# Designing a nanobody against a DUF6398 protein

The target is a DUF6398 domain-containing protein from Bacillales, and the sequence used may be one domain of it. Its site is mostly loops, with a few helical residues, and mixes aromatic rings with polar and charged groups.

Target sequence: MKDPKMLEKKEQLLQLVRGFCQEYLDEDYGQLSCKMVEKLGRKRTVPFMSGKLEIWAAGIIHAIGTINFLFDKSFEPYVSVHDICEYYGAAQSTTSQKSKLLRDMFKMGHFGGEFATQVSEQNNPFNKLISVNGIIVSDDFFEK

Starting nanobody (VHH): EVQLVESGGGLVQAGGSLRLSCVASGITLSDRSLAWYRQPPGNERDWVATIGAGFTIYADSVKGRFTVSRDNAKNTLYLQMNSLEPEDTATYYCWDFRNRIWGQGTLVTVSS

Structure prediction before any mutation:
């Protein structure tokens, strides 16, 4: 049974990441961000028990965004690092450091990981799944 | 027409350095998500590094040894490879995520 104070902070962090994702992103980012919060809460030493929850939320969105083309204007959804930092009241350098820590902790590579969005998977050059009218199909679907 | 052309490959001794170039035409590289991949002989193409707007990410096998960068004035992506090992022997490709295109590749051979 986890400490009640940890559970309170976890719920606050879940609401922080949901808020940004619901307003500026999508359900895919929302689910992935909440998944990361849950995984952090299951650690023996729960990282977000120290530091400001807004900085953790900014770092989480930034970490997931980095591996999923969030900061490339040619893809949707798009937000800037500045937008994330403004929303949470976090410095860009602090956000980037937290993001790096999270990406290292979860060994977040660029593709095929548990924090990849559908958009990211569709753009993996070795992924045989692609979207057709919102339905994921194999990329060999078009080879005939 | 969008094209990517890699160059700079060659034979190098273990421990040596090499810089690869990928010149783009038909697109502007600034703020785009681009990557280096490599294909060792007889193996599948593996991700090496990604550069995007304000970030770079590296495969664990090359962290600390390889640096990806771009020169927007020359519309060129670079891969600086230091402390090369025989395991780095591969054909190196650049990749544009948006247009889903590869370059032709440039061969790097690291001798022991």
């Amino acid at each position: 049974m986890k400490d009640p104070k940890m559970l309170e902070k976890k719920e606050q962090l879940l609401q922080l990441v949901r808020g940004f994702c619901q307003e500026y992103l999508d359900e895919d980012y929302g689910q992935l961000s909440c998944k990361m919060v849950e995984k952090l809460g299951r650690k023996r030493t729960v990282p977000f028990m120290s530091g400001k929850l807004e900085i953790w939320a900014a770092g989480i969105i930034h970490a997931i965004g980095t591996i999923n083309f969030l900061f490339d204007k040619s893809f949707e959804p798009y937000v800037s690092v500045h937008d994330i930092c403004e929303y949470y009241g976090a410095a860009q350098s602090t956000t980037s450091q937290k993001s790096k820590l999270l990406r290292d902790m979860f060994k977040m590579g660029h593709f095929g990981g548990e924090f990849a969005t559908q958009v990211s998977e569709q753009n993996n050059p070795f992924n045989k799944l692609i979207s057709v009218n919102g339905i994921i199909v194999s990329d060999d679907f078009f080879e005939k | 027409e969008v094209q990517l052309v890699e160059s700079g490959g060659g034979l190098v001794q273990a421990g040596g350095s090499l810089r690869l170039s990928c010149v783009a035409s038909g697109i502007t590289l600034s703020d785009r998500s681009l990557a280096w991949y490599r294909q060792p002989p007889g193996n599948e193409r593996d991700w090496v590094a990604t550069i995007g707007a304000g970030f770079t990410i590296y495969a664990d096998s090359v962290k600390g040894r390889f640096t990806v960068s771009r020169d927007n004035a020359k519309n060129t992506l670079y891969l600086q490879m230091n402390s090369l090992e025989p395991e780095d022997t591969a054909t190196y490709y650049c990749w544009d995520f948006r247009n889903r295109i590869w370059g032709q590749g440039t061969l790097v051979t690291v001798s022991s």

None of these binders has been made or assayed; all structures and outcomes are computed. Numbering runs sequentially along each chain and follows no antibody scheme.

In the starting model, the binder's Y37, W95 and W102 gather around target P125, while binder W47 and T50 meet target H110. Each step mutates the current lead, meaning the best design so far.

## Step 1: D31→H

D31→H makes the design bind much worse in the prediction. Binder D31, in CDR1, only grazes target D72, and the mutant cannot be placed reliably on the target. That faint contact does not explain the loss. D31 stays.

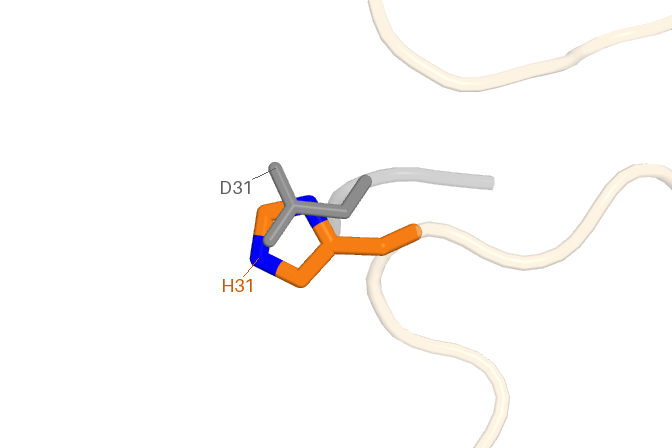
D31→H, with no target residue near enough to draw; close-ups show old side chains in gray, new ones in orange and target residues in blue. Only one of the repeated predictions is pictured each time, with dashes for its possible hydrogen bonds; the description keeps to bonds found in a majority of the models.

## Step 2: F97→S and R98→N

With F97→S and R98→N, the binder is predicted to hold the target far less strongly. In the lead's CDR3, F97 sits against target F69, F75 and F111, while R98 lies on target S74 and F75 and hydrogen-bonds to the S74 backbone. The mutant has no dependable pose. Small polar side chains probably leave the aromatic cluster uncovered, though this step cannot separate the two mutations. Neither is kept.

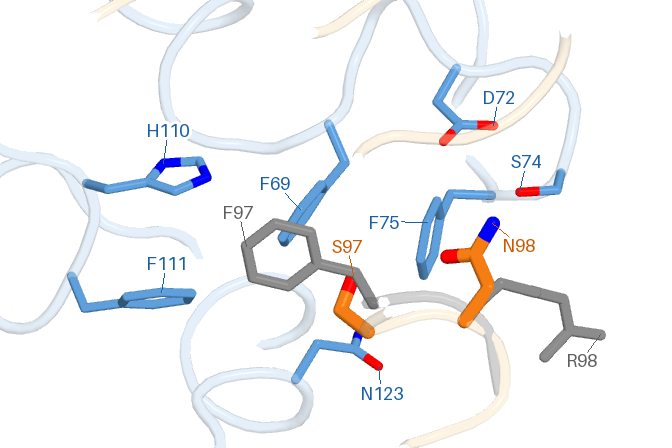
F97→S and R98→N on the earlier pose, with target residues including F69, S74, F75 and F111.

## Step 3: A53→W

A53→W is expected to weaken binding. Binder A53, in CDR2, just reaches target F71. With tryptophan the binding mode becomes uncertain, perhaps because the indole is too bulky for the space. The current lead stands.

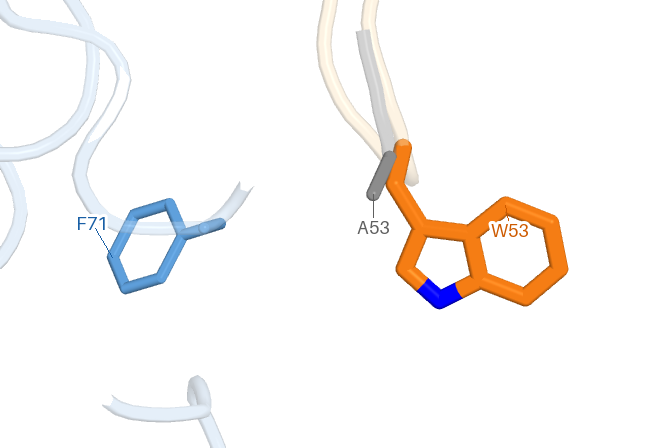
A53→W beside target F71.

## Step 4: A53→N

When A53→N enters the current lead, predicted binding improves. Asparagine only brushes target F71, as alanine does. Elsewhere, binder F97 gains contact with target N123, and binder R98 loses its hydrogen bond to the target S74 backbone. These changes do not clearly explain the gain. N53 is carried forward.

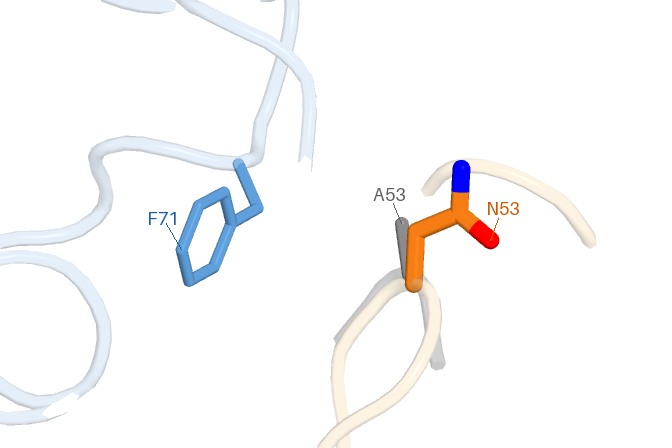
A53→N beside target F71.

## Step 5: R100→V

R100→V makes modelled binding worse. Binder R100, in CDR3, hydrogen-bonds to the backbone of target Q122 and N124, whereas valine has no side-chain donor and finds no lasting partner. The pose shifts: binder T50 loses its hydrogen bond to target H110, and binder F97 leaves target F75 and N123. Binder R98 picks up target F75 and the S74 backbone, apparently too little to compensate. R100 stays.

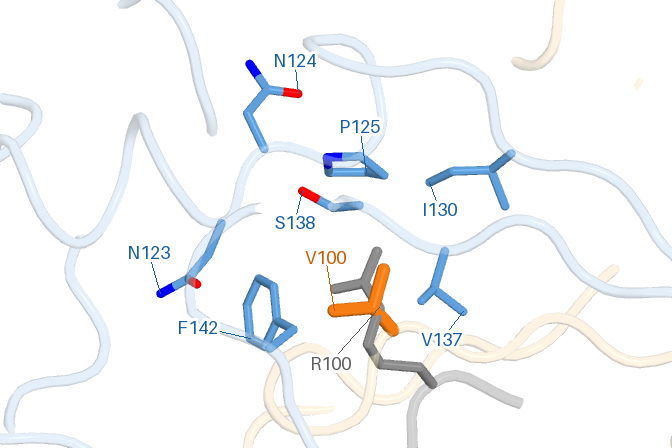
R100→V with target residues including N123, N124 and P125.

## Step 6: R100→I

If the lead takes R100→I, it is predicted to bind less strongly. Isoleucine trades arginine's backbone bonds for packing against target K128, and the binder moves. Its N53 now packs and hydrogen-bonds with target F71, and its F97 backbone bonds to target N123. However, target H110 loses its hydrogen bond with binder T50 and its contact with binder I57, and the salt bridge from binder K63 to target D104 breaks. Arginine may help set the binder's orientation, and it is retained.

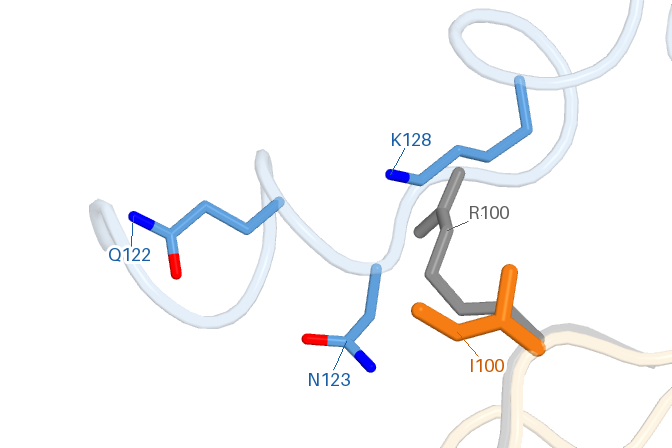
R100→I with target Q122, N123 and K128, the old binder overlaid on the new pose.

## Step 7: N53→L

N53→L is expected to leave binding about as it is. Both side chains merely skim target F71. Since leucine matches asparagine while alanine and tryptophan fare worse, medium size may matter more here than polarity. The lead keeps N53.

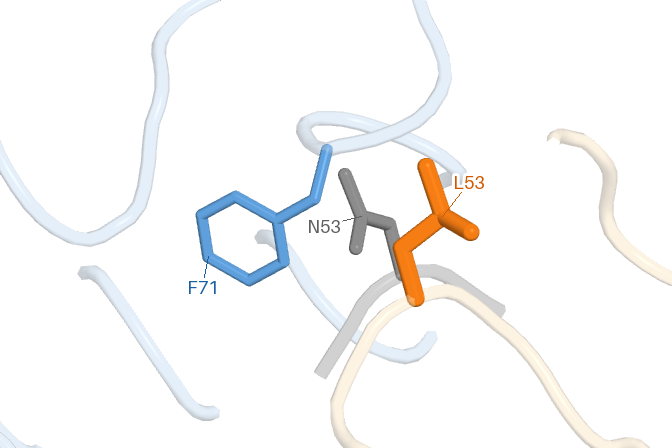
N53→L beside target F71.

## Step 8: R32→Y

When R32→Y is introduced, computed binding improves greatly. Binder R32, in CDR1, has only a glancing contact with target D72, while tyrosine rests against target S74. A rigid ring plausibly covers this loop better than a flexible charged chain that forms no salt bridge. Y32 joins the current lead.

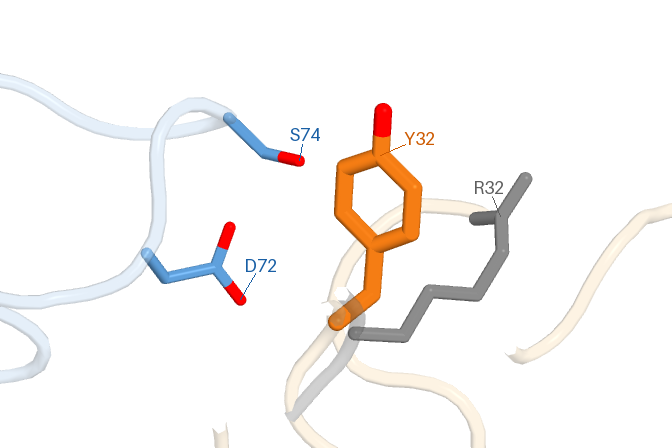
R32→Y with target D72 and S74.

## Step 9: W95→M

W95→M makes predicted binding much worse. Binder W95, in CDR3, lies against target P125, and methionine holds no stable contact. Binder F55 also loses target F71, binder F97 loses target N123, and binder R100 comes near the like charge of target K128. Proline packs well on aromatic faces, which may be what methionine lacks. W95 stays.

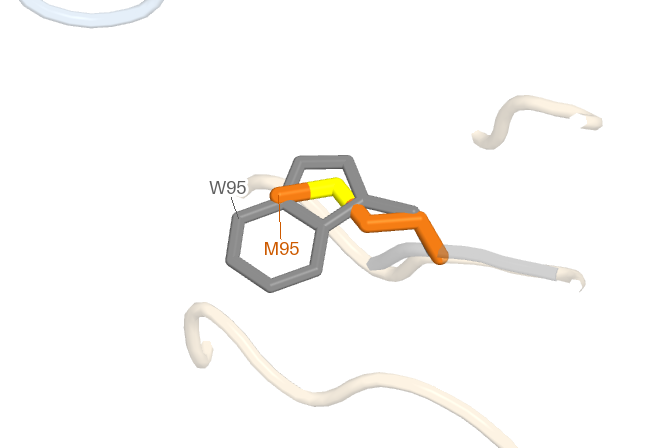
W95→M, the old binder overlaid on the new pose, with no target residue near enough to draw.

## Step 10: F55→W and I57→L

With F55→W and I57→L in CDR2, the binder is predicted to bind more strongly. W55 keeps phenylalanine's contacts with target T66 and F71 and also reaches H110. Binder position 57 stays on target H110 but exchanges R103 for I67 and G109. Fuller packing around the histidine may explain the gain, though neither mutation can be credited alone. Both are carried forward.

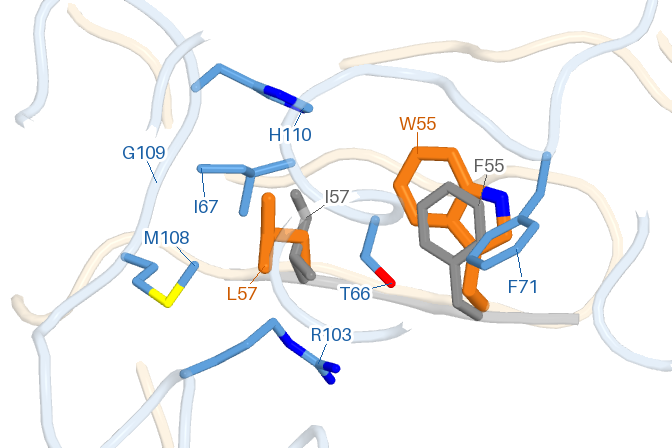
F55→W and I57→L with target residues including T66, I67, F71, R103, G109 and H110.

## Step 11: S33→V and W95→F

S33→V together with W95→F is expected to weaken binding. Binder S33, in CDR1, touches target F69 and hydrogen-bonds to D72 through both backbone and side chain. Valine touches both residues but makes neither bond, while binder F95 still meets target P125. The lost bonds are a plausible cause, but the smaller ring could contribute. Both mutations are dropped.

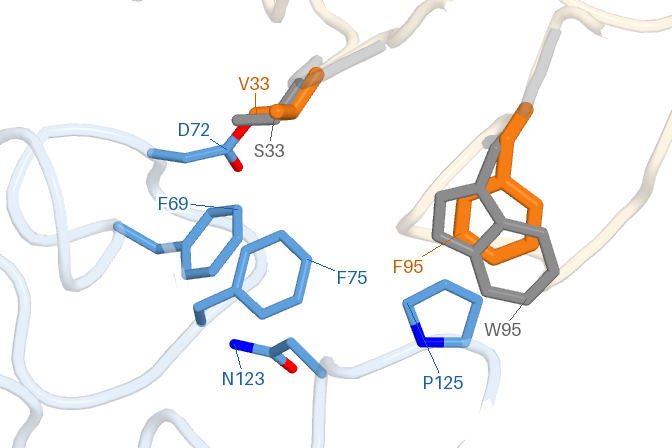
S33→V and W95→F with target F69, D72, F75, N123 and P125.

## Step 12: G52→I

When G52→I is introduced, predicted binding falls sharply. Binder G52, in CDR2, has no persistent target contact, yet the mutant yields no trustworthy pose. A branched side chain may crowd the interface or distort a loop shape that glycine permits. G52 stays.

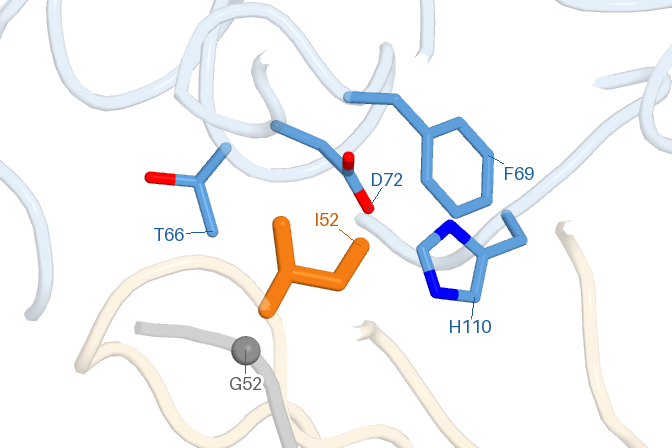
G52→I on the earlier pose, with target T66, F69, D72 and H110.

## Step 13: T56→N

T56→N makes little difference to modelled binding. Either residue at this CDR2 position scarcely reaches target R103, suggesting a peripheral role. The lead keeps T56.

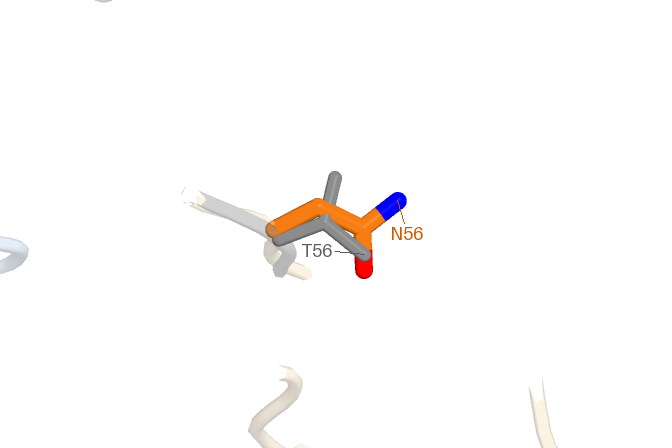
T56→N, with no target residue near enough to draw.

## Step 14: R100→N

If the lead takes R100→N, it is predicted to bind far less strongly. Arginine bonds to the backbone of target Q122 and N124, whereas the asparagine variant cannot be positioned with confidence. Polarity alone seems insufficient. Asparagine, like valine and isoleucine, lacks arginine's reach and charge. R100 stays.

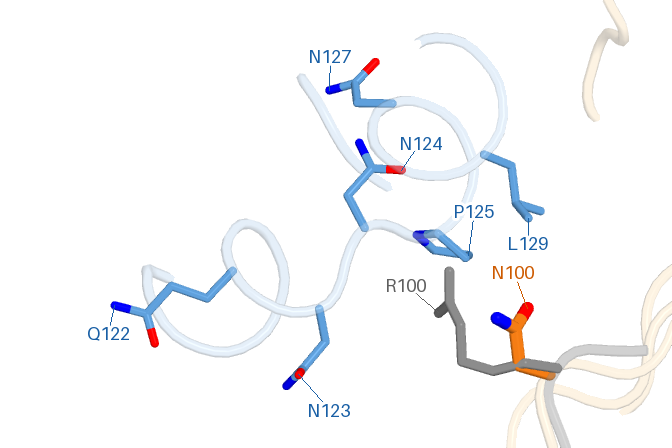
R100→N with target residues including Q122, N123, N124 and P125.

## Step 15: W95→Y

W95→Y is expected to leave binding essentially unchanged. Tyrosine lies against target P125 as tryptophan does. Set beside the methionine result, this suggests that an aromatic face is what counts. The lead keeps W95.

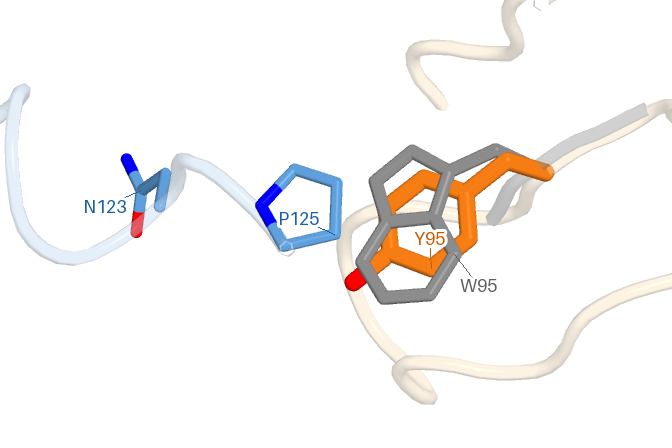
W95→Y with target N123 and P125.

## Step 16: F97→L

When F97→L is introduced, computed binding is greatly weakened. Binder F97 nestles among target F69, F75, F111 and N123, and leucine gives no reliable pose. Hydrophobicity alone appears inadequate, probably because the cluster suits a larger, flat ring. F97 stays.

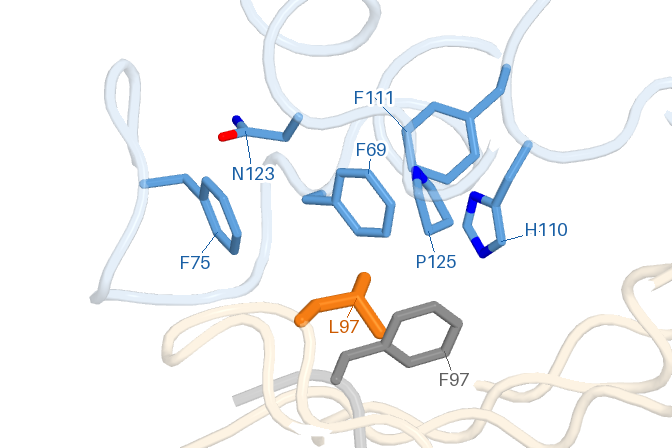
F97→L with target residues including F69, F75, F111 and N123.

## The resulting design

The best design is the one from step 10, carrying R32→Y, A53→N, F55→W and I57→L. It is predicted to bind far better than the start, with a confidently modelled interface.

Final sequence: EVQLVESGGGLVQAGGSLRLSCVASGITLSDYSLAWYRQPPGNERDWVATIGNGWTLYADSVKGRFTVSRDNAKNTLYLQMNSLEPEDTATYYCWDFRNRIWGQGTLVTVSS

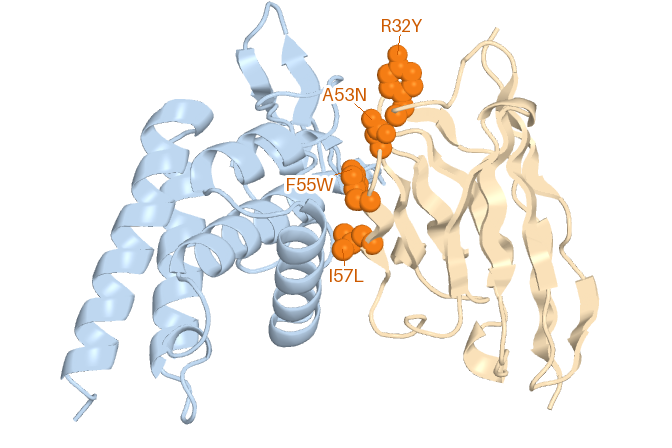
The final complex, with the target pale blue, the binder pale orange and side chains that differ from the start as orange spheres.

## What this target wants from a binder

In CDR3, the predictions favor phenylalanine at 97 for the target's phenylalanine cluster, tryptophan or tyrosine at 95 for target P125, and arginine at 100 for the backbone of target Q122 and N124.

In CDR1, they favor tyrosine at 32, although its contact with target S74 is not evident in the final model, and probably a hydrogen-bonding serine at 33 for target D72. In CDR2, they favor glycine at 52, a medium-sized residue at 53, and W55 paired with L57 around target H110.

Other modelled contacts remain unprobed: binder Y37, R45 and W102 cover the target's P125–F126 patch, binder W47 and T50 meet target H110, and binder K63 pairs with target D104.

The predictions argue against giving up the binder's rings at 95 or 97, replacing R100 with a shorter neutral residue, or putting bulk such as isoleucine at 52 or tryptophan at 53.